Designing a minibinder against KhpA

A lone tyrosine stands out in the binding site on KhpA, an RNA-binding protein from Bacillota. It is the only aromatic residue in a two-helix patch of isoleucines and other aliphatic side chains, bordered by lysines.

The target sequence: MNEIVEYIAKVLVAKPEDVEVITEQNDGIVDIKLLVNSEDMGKVIGKQGKIANSIRSILKACAIKEQKKVNLVIDSK

The starting design, a helical minibinder of 94 residues: SDDEVEELFQELVDFIYLFVHLYKIAKKRGDPEKRKLASRIFRKVLKTFKKLGKKIKDESSDQFKKMIRLAEKFLENGDDEDIEALIDFLDEVD

The two are predicted to dock like this:
């Protein structure tokens, strides 16, 4: 799951070297934090959050396959 | 279960929209490694949606199956007409 988020973010952003994904897993819940350069926040969130929601939809589909629940937080460095 | 089919269809629509966006970025940059990455993500996620869709036996899933077929055609051929077909379909279901 974190590999997919990292790959998507690196395609979206101008500074892929600043992309960092932090993953924590507790009791079948996977908490993913995507960190990007502050100038790239808009590119990952998208207009009205559409890109971020699309990323969440992909993660939801993957989490169902692994029988887990997933949360995504997008933040800047 | 009709609610579950509708939610899965909307998630697929969101995914296709994101993929078209990623593809356009990779194409404009002329970066073959980013294009390969975008294609790999698309194929992997599409396979997941296809498996989830097989658990749905509702006839209302016909649009879901059509979207899957259009996405698979793009992966096979990789031309701009296939991308435009995906965009046209996304506009239709909105």
């Amino acid at each position: 799951m974190n590999e997919i988020v990292e790959y998507i973010a690196k395609v979206l952003v101008a500074k892929p070297e600043d992309v960092e994904v932090i993953t924590e897993q507790n009791d079948g819940i996977v908490d993913i934090k995507l960190l990007v350069n502050s100038e790239d926040m808009g590119k990952v969130i998208g207009k009205q959050g559409k890109i971020a929601n699309s990323i969440r939809s992909i993660l939801k589909a993957c989490a169902i396959k692994e029988q887990k629940k997933v949360n995504l937080v997008i933040d800047s460095k | 279960s009709d609610d579950e089919v509708e939610e899965l269809f909307q998630e697929l629509v969101d995914f296709i929209y994101l993929f078209v966006h990623l593809y356009k970025i990779a194409k404009k940059r002329g970066d073959p490694e980013k294009r390969k990455l975008a294609s790999r993500i698309f194929r992997k996620v599409l396979k997941t949606f296809k498996k989830l869709g097989k658990k749905i036996k509702d006839e209302s899933s016909d649009q879901f199956k059509k979207m899957i077929r259009l996405a698979e055609k793009f992966l096979e051929n990789g031309d701009d007409e296939d991308i435009e077909a995906l965009i046209d379909f996304l506009d239709e279901v909105d």

All structures and effects here come from a structure prediction model, and real binding may differ. Each mutant is made by editing the reference, the best binder so far, and is compared with it.

1. Problem: What do L18E, L22G and K51Q do together? On the binder's first helix, Leu18 packs against the target's Ile8, Ile51, Ser54 and Ile55, and Leu22 against its Ile8, Val11 and Leu12. On the second helix, Lys51 lies near the target's like-charged Lys65. Solution: The mutant ranks worse, and the model cannot place it reliably. Putting a charge and a glycine into a hydrophobic patch probably does the harm, though the edits cannot be separated.

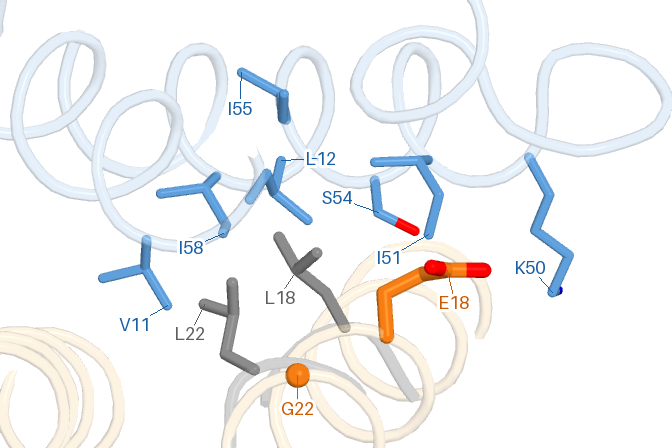
L18E and L22G, laid onto the reference pose near the target's Val11, Leu12, Ile51 and Ile55, with old side chains in gray, new ones in orange and target residues in blue. These views use one predicted model apiece and draw its polar contacts as dashes; the description keeps to bonds found in a majority of the models.

2. Problem: What about L22D alone, where the binder's leucine meets the target's Ile8, Val11 and Leu12? Solution: Predicted affinity is lower, again with no trustworthy pose. Those neighbors offer a carboxylate nothing to pair with, so the position probably needs a nonpolar side chain.

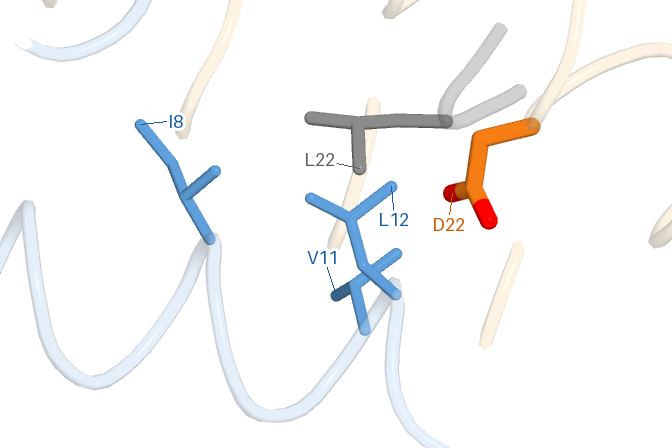
L22D with the target's Ile8, Val11 and Leu12.

3. Problem: How does V45I fare? Val45, on the binder's second helix, rests against the target's Ile58. Solution: The mutant is predicted to bind more tightly and becomes the reference. Ile45 keeps that contact and also reaches the target's Ile4, so one extra carbon seems to fill space between the two target helices.

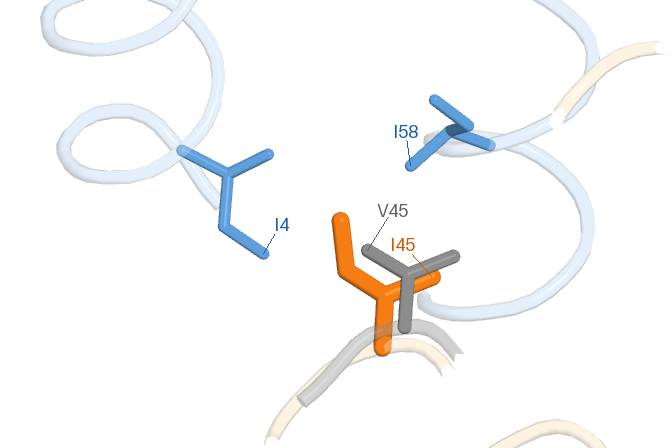
V45I with the target's Ile4 and Ile58.

4. Problem: What follows from E11M? Glu11, on the binder's first helix, lies against the target's Ser57 and Lys60 and forms a salt bridge with the lysine. Solution: This edit is expected to enhance affinity and is carried forward. Met11 gives up the bridge but still touches both residues and adds the target's Ala61, while the binder's Leu52 picks up the target's Ile64. The added packing may outweigh an exposed ion pair.

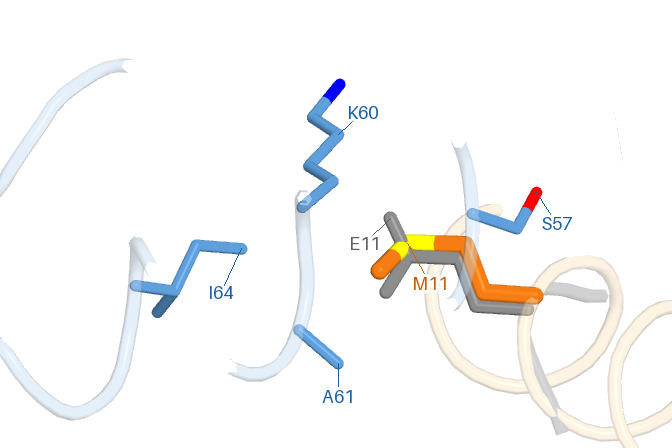
E11M with the target's Ser57, Lys60, Ala61 and Ile64.

5. Problem: What happens with Y17K, L18E and L22H? The binder's Tyr17 leans on the target's Lys50, and the two leucines cover the hydrophobic patch around the target's Ile8. Solution: Predicted affinity is far lower, and no dependable pose emerges. Polar groups replace both leucines, and a lysine would face a lysine. Any of these could contribute.

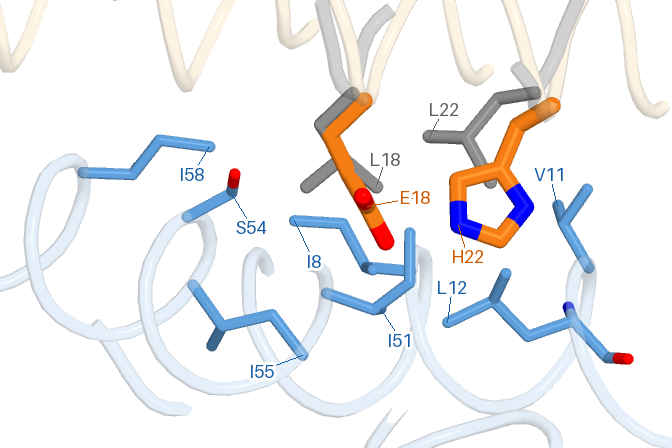
L18E and L22H, laid onto the reference pose near the target's Ile8, Val11, Leu12 and Ile51.

6. Problem: How do K34Q and K51D affect the binder's second helix? Lys34 only grazes the target's Tyr7, and Lys51 lies against the target's Lys65. Solution: The pair ranks better and joins the reference. Gln34 remains marginal, whereas Asp51 forms a salt bridge with Lys65, which the binder's Leu52 now touches too. Turning repulsion into attraction is the likely cause, although neither edit is tried alone.

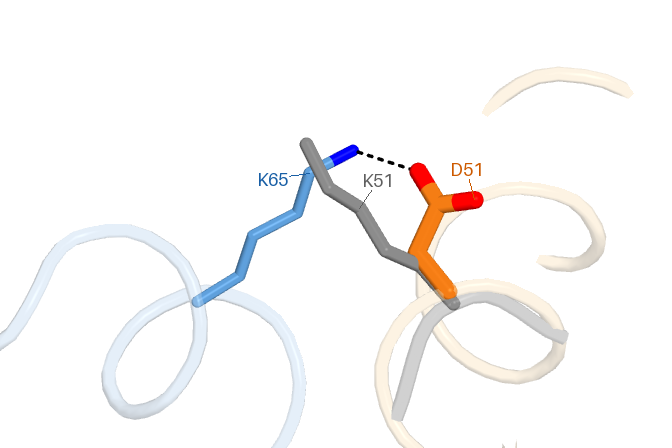
K51D with the target's Lys65.

7. Problem: What comes of E7A with L18P? The binder's Glu7 makes a salt bridge with the target's Lys60, and Leu18 sits against the target's Ile8, Ile51, Ser54 and Ile55. Solution: The mutant is predicted to bind much more weakly, and its placement is uncertain. Proline lacks the backbone NH that a helix needs, so it probably distorts the first helix. Losing the bridge may add to the cost.

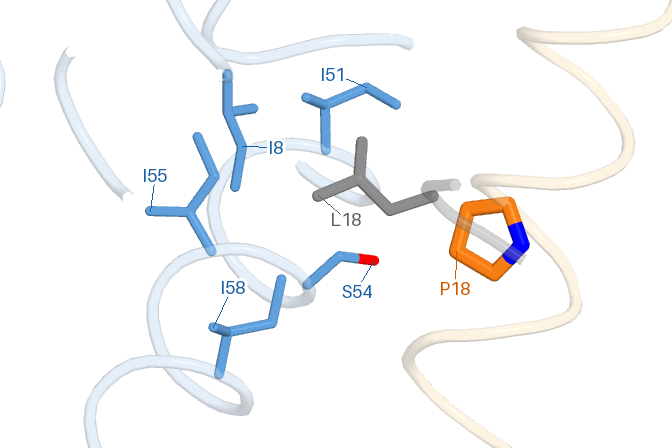
L18P with the target's Ile8, Ile51, Ser54, Ile55 and Ile58.

8. Problem: What do two aromatic rings, M11Y and I41F, bring? The binder's Met11 touches the target's Ser57, Lys60 and Ala61, and Ile41, on the second helix, touches its Glu3 and Tyr7. Solution: The ranking is about the same, so the reference stands. Phe41 adds the target's Ile4, but the binder's Tyr11 and Thr48 lose the target's Ala61, and Glu7 loses its salt bridge. Gains and losses may cancel.

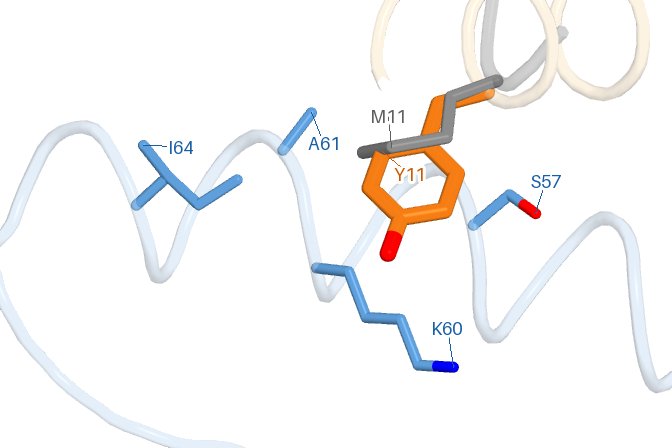
M11Y with the target's Ser57, Lys60, Ala61 and Ile64.

9. Problem: How does the second helix respond to L37T, I41Y and K44R? The binder's Leu37 and Ile41 both meet the target's Tyr7. Ile41 also contacts the target's Glu3, which Lys44 just brushes. Solution: Predicted affinity is higher, making this the new reference. Thr37 stays on Tyr7, Tyr41 packs against the target's Ile4 and Tyr7, and Arg44 forms a salt bridge with Glu3 while touching Ile4. The binder's Ala38 trades packing on Tyr7 for a backbone hydrogen bond, Phe19 gains the target's Ile58, and Leu18 loses its Ile55. Both the ring and the ion pair plausibly help, but the credit is shared.

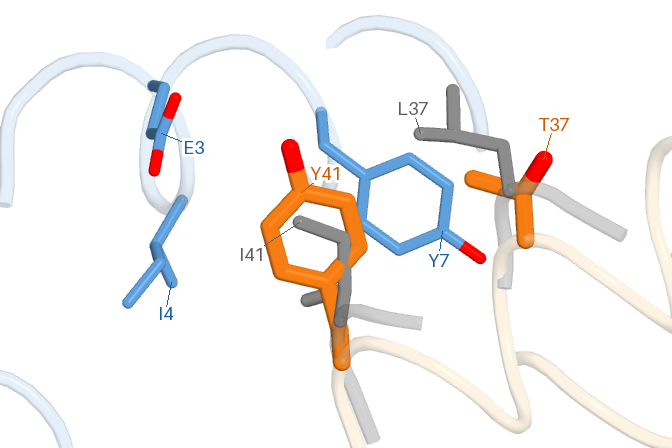
I41Y and L37T with the target's Glu3, Ile4 and Tyr7.

10. Problem: Does T48V matter? Thr48, on the binder's second helix, contacts the target's Ala61 and Lys65. Solution: Predicted affinity hardly moves, and the edit is dropped. Valine keeps both contacts and adds the target's Cys62. The two side chains share a shape, which may count for more here than the hydroxyl.

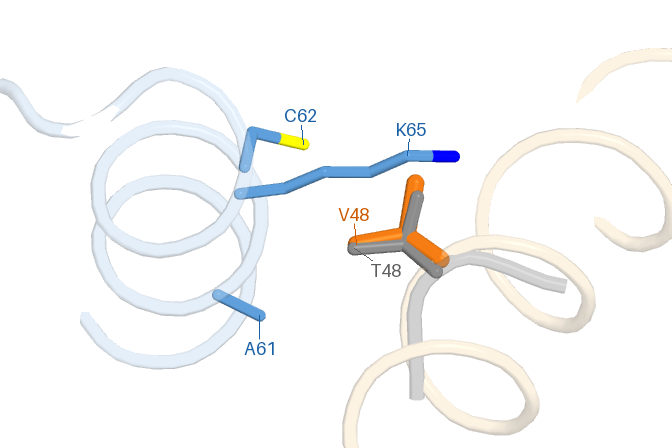
T48V with the target's Ala61, Cys62 and Lys65.

11. Problem: What is the effect of A38L, Y41M and D94Q? The binder's Ala38 hydrogen-bonds through its backbone to the target's Tyr7, Tyr41 covers the target's Ile4 and Tyr7, and the terminal Asp94 has no lasting contact. Solution: The mutant ranks about level with the reference, which stays. Leu38 packs on Tyr7, Met41 extends to the target's Ile8, and Gln94 hydrogen-bonds to its Lys50. The binder's Phe19 loses the target's Tyr7 and Ile58, perhaps offsetting these additions.

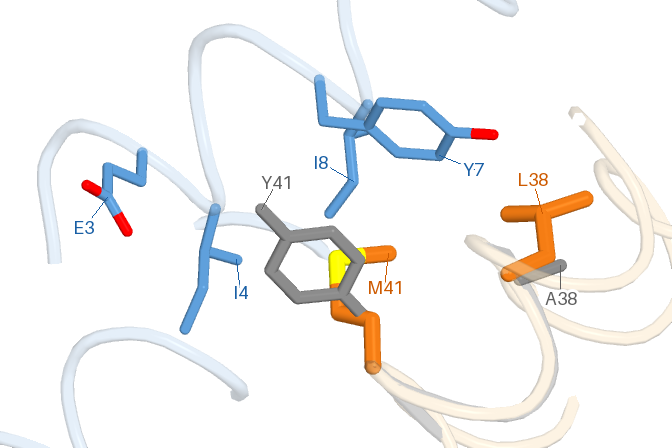
Y41M and A38L with the target's Glu3, Ile4, Tyr7 and Ile8.

12. Problem: And A38L paired with K73R? The binder's Ala38 has its backbone bond to the target's Tyr7, while Lys73, on the third helix, makes no regular target contact. Solution: No real change in affinity is predicted, and neither edit is kept. Leu38 retains the bond and adds packing on Tyr7, and Arg73 stays clear of the target. The binder's Leu18, His21 and Gln34 gain contacts, but Phe19 loses two and Arg44 loses its salt bridge, which suggests an even trade.

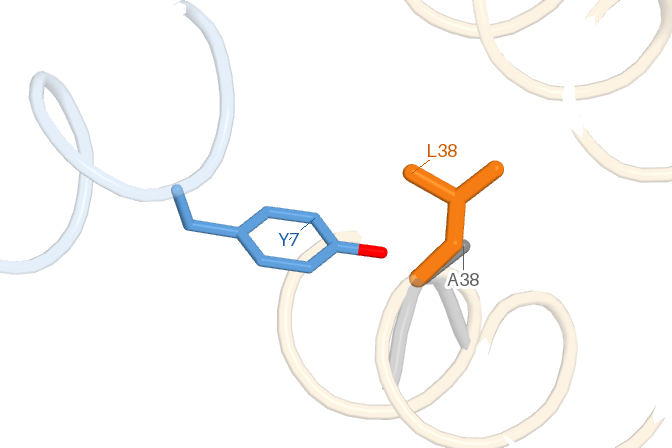
A38L with the target's Tyr7.

13. Problem: What does Y41M do alone, replacing the binder's ring against the target's Ile4 and Tyr7? Solution: It is expected to reduce affinity and is set aside. Met41 touches the same two residues, but the binder's Ala38 loses its hydrogen bond, and Phe19 lets go of the target's Tyr7 and Ile58. Tyrosine may hold its neighbors in place better than a flexible chain does. If so, the other edits in mutant 11 may have compensated.

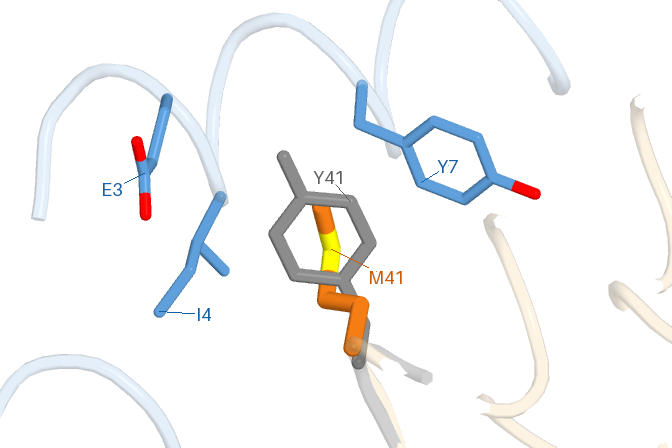
Y41M with the target's Glu3, Ile4 and Tyr7.

14. Problem: What if K54A accompanies Y41M? The binder's Lys54, on the second helix, has no persistent target contact, while Tyr41 lies on the target's Ile4 and Tyr7. Solution: This mutant ranks worse. Ala54 makes no contact either, and although Met41 adds the target's Glu3, the binder's Phe19 and Ala38 suffer the same losses. Given mutant 13, the methionine is the likely cause.

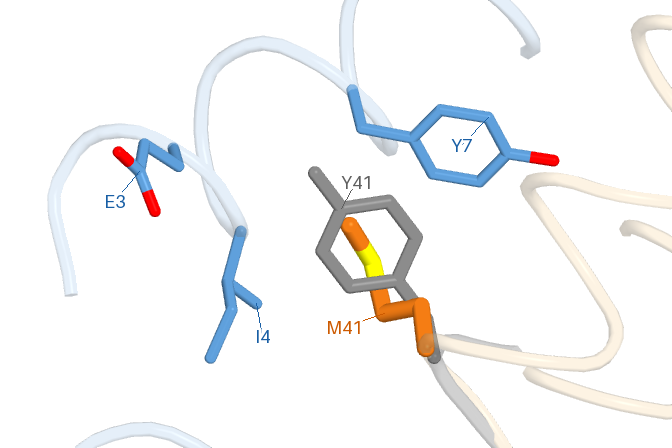
Y41M, in the double mutant, with the target's Glu3, Ile4 and Tyr7.

15. Problem: How do L18M, Y41W and I45S work out? The binder's Leu18 touches the target's Ile8, Ile51 and Ser54, Tyr41 its Ile4 and Tyr7, and Ile45 its Ile4 and Ile58. Solution: Predicted affinity is much lower, so the reference holds. Met18 and Trp41 each touch more target residues, but Ser45 hardly reaches Ile4 and loses Ile58, and the binder's Phe19 loses contacts too. A small polar side chain in a hydrophobic gap is the main suspect, consistent with mutant 3, though it is not isolated.

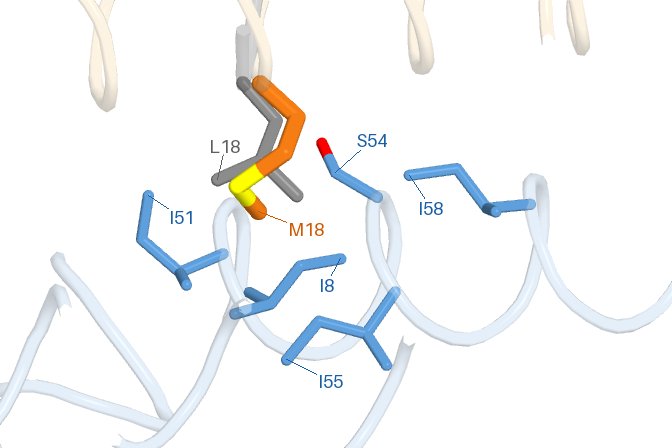
L18M with the target's Ile8, Ile51, Ser54, Ile55 and Ile58.

16. Problem: What does Y17L change, given that the binder's Tyr17 rests on the target's Lys50? Solution: The mutant is predicted to bind more weakly and is not kept. Leu17 makes no stable contact, and the binder's Leu18 slips off the target's Ile51. A long, flat ring probably reaches and supports the lysine's chain as leucine cannot.

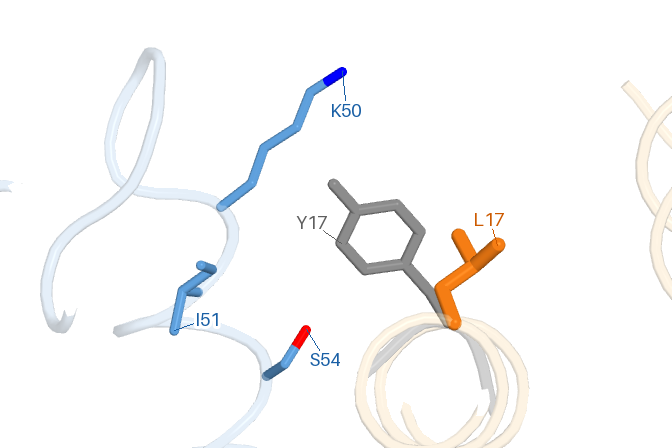
Y17L with the target's Lys50, Ile51 and Ser54.

17. Problem: How about K36R, at a position on the binder's second helix with no consistent target contact? Solution: The ranking is essentially unchanged, and the reference remains. Arginine keeps the charge and also stays off the target, which probably explains the result.

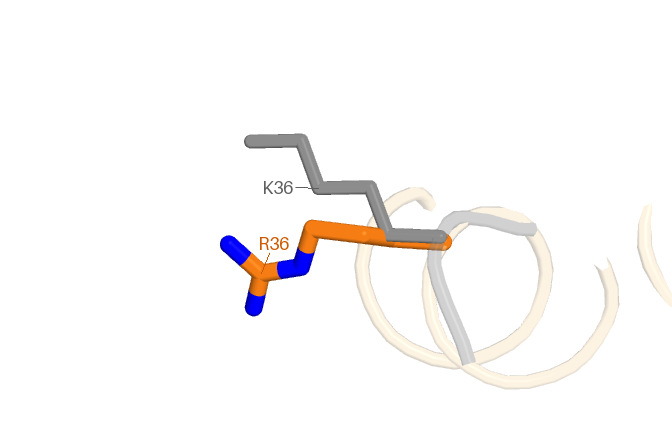
K36R, with no target residue close enough to be drawn.

The best design overall is mutant 9, carrying E11M, K34Q, L37T, I41Y, K44R, V45I and K51D. It ranks far better than the start, and its interface is predicted with confidence.

Its sequence: SDDEVEELFQMLVDFIYLFVHLYKIAKKRGDPEQRKTASRYFRRILKTFKDLGKKIKDESSDQFKKMIRLAEKFLENGDDEDIEALIDFLDEVD

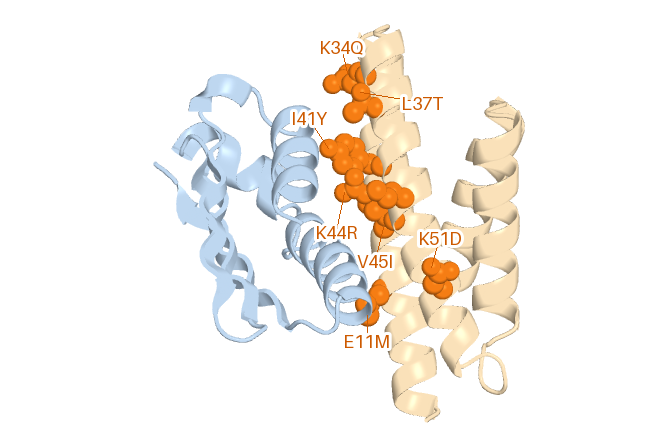
The final complex, with the target in pale blue, the binder in pale orange and side chains that differ from the start as orange spheres.

So what does KhpA want? The predictions favor a hydrophobic center: the binder's Leu18 and Leu22 on the target's Ile8, Val11, Leu12 and Ile51, and Ile45, in preference to valine, spanning its Ile4 and Ile58. They favor methionine over glutamate at binder position 11, beside the target's Ala61. Tyrosine outranks methionine at binder position 41, against the target's Tyr7, and outranks leucine at position 17, against its Lys50.

Around the rim, the favored design pairs opposite charges: the binder's Glu7 with the target's Lys60, Arg44 with Glu3, and Asp51 with Lys65, though none of these pairs is tested alone. The predictions argue against charge at binder position 22. From combined edits, they also caution against charge or proline at 18 and a small polar residue at 45. Extra contacts bring no predicted gain in several mutants that disturb contacts already in place.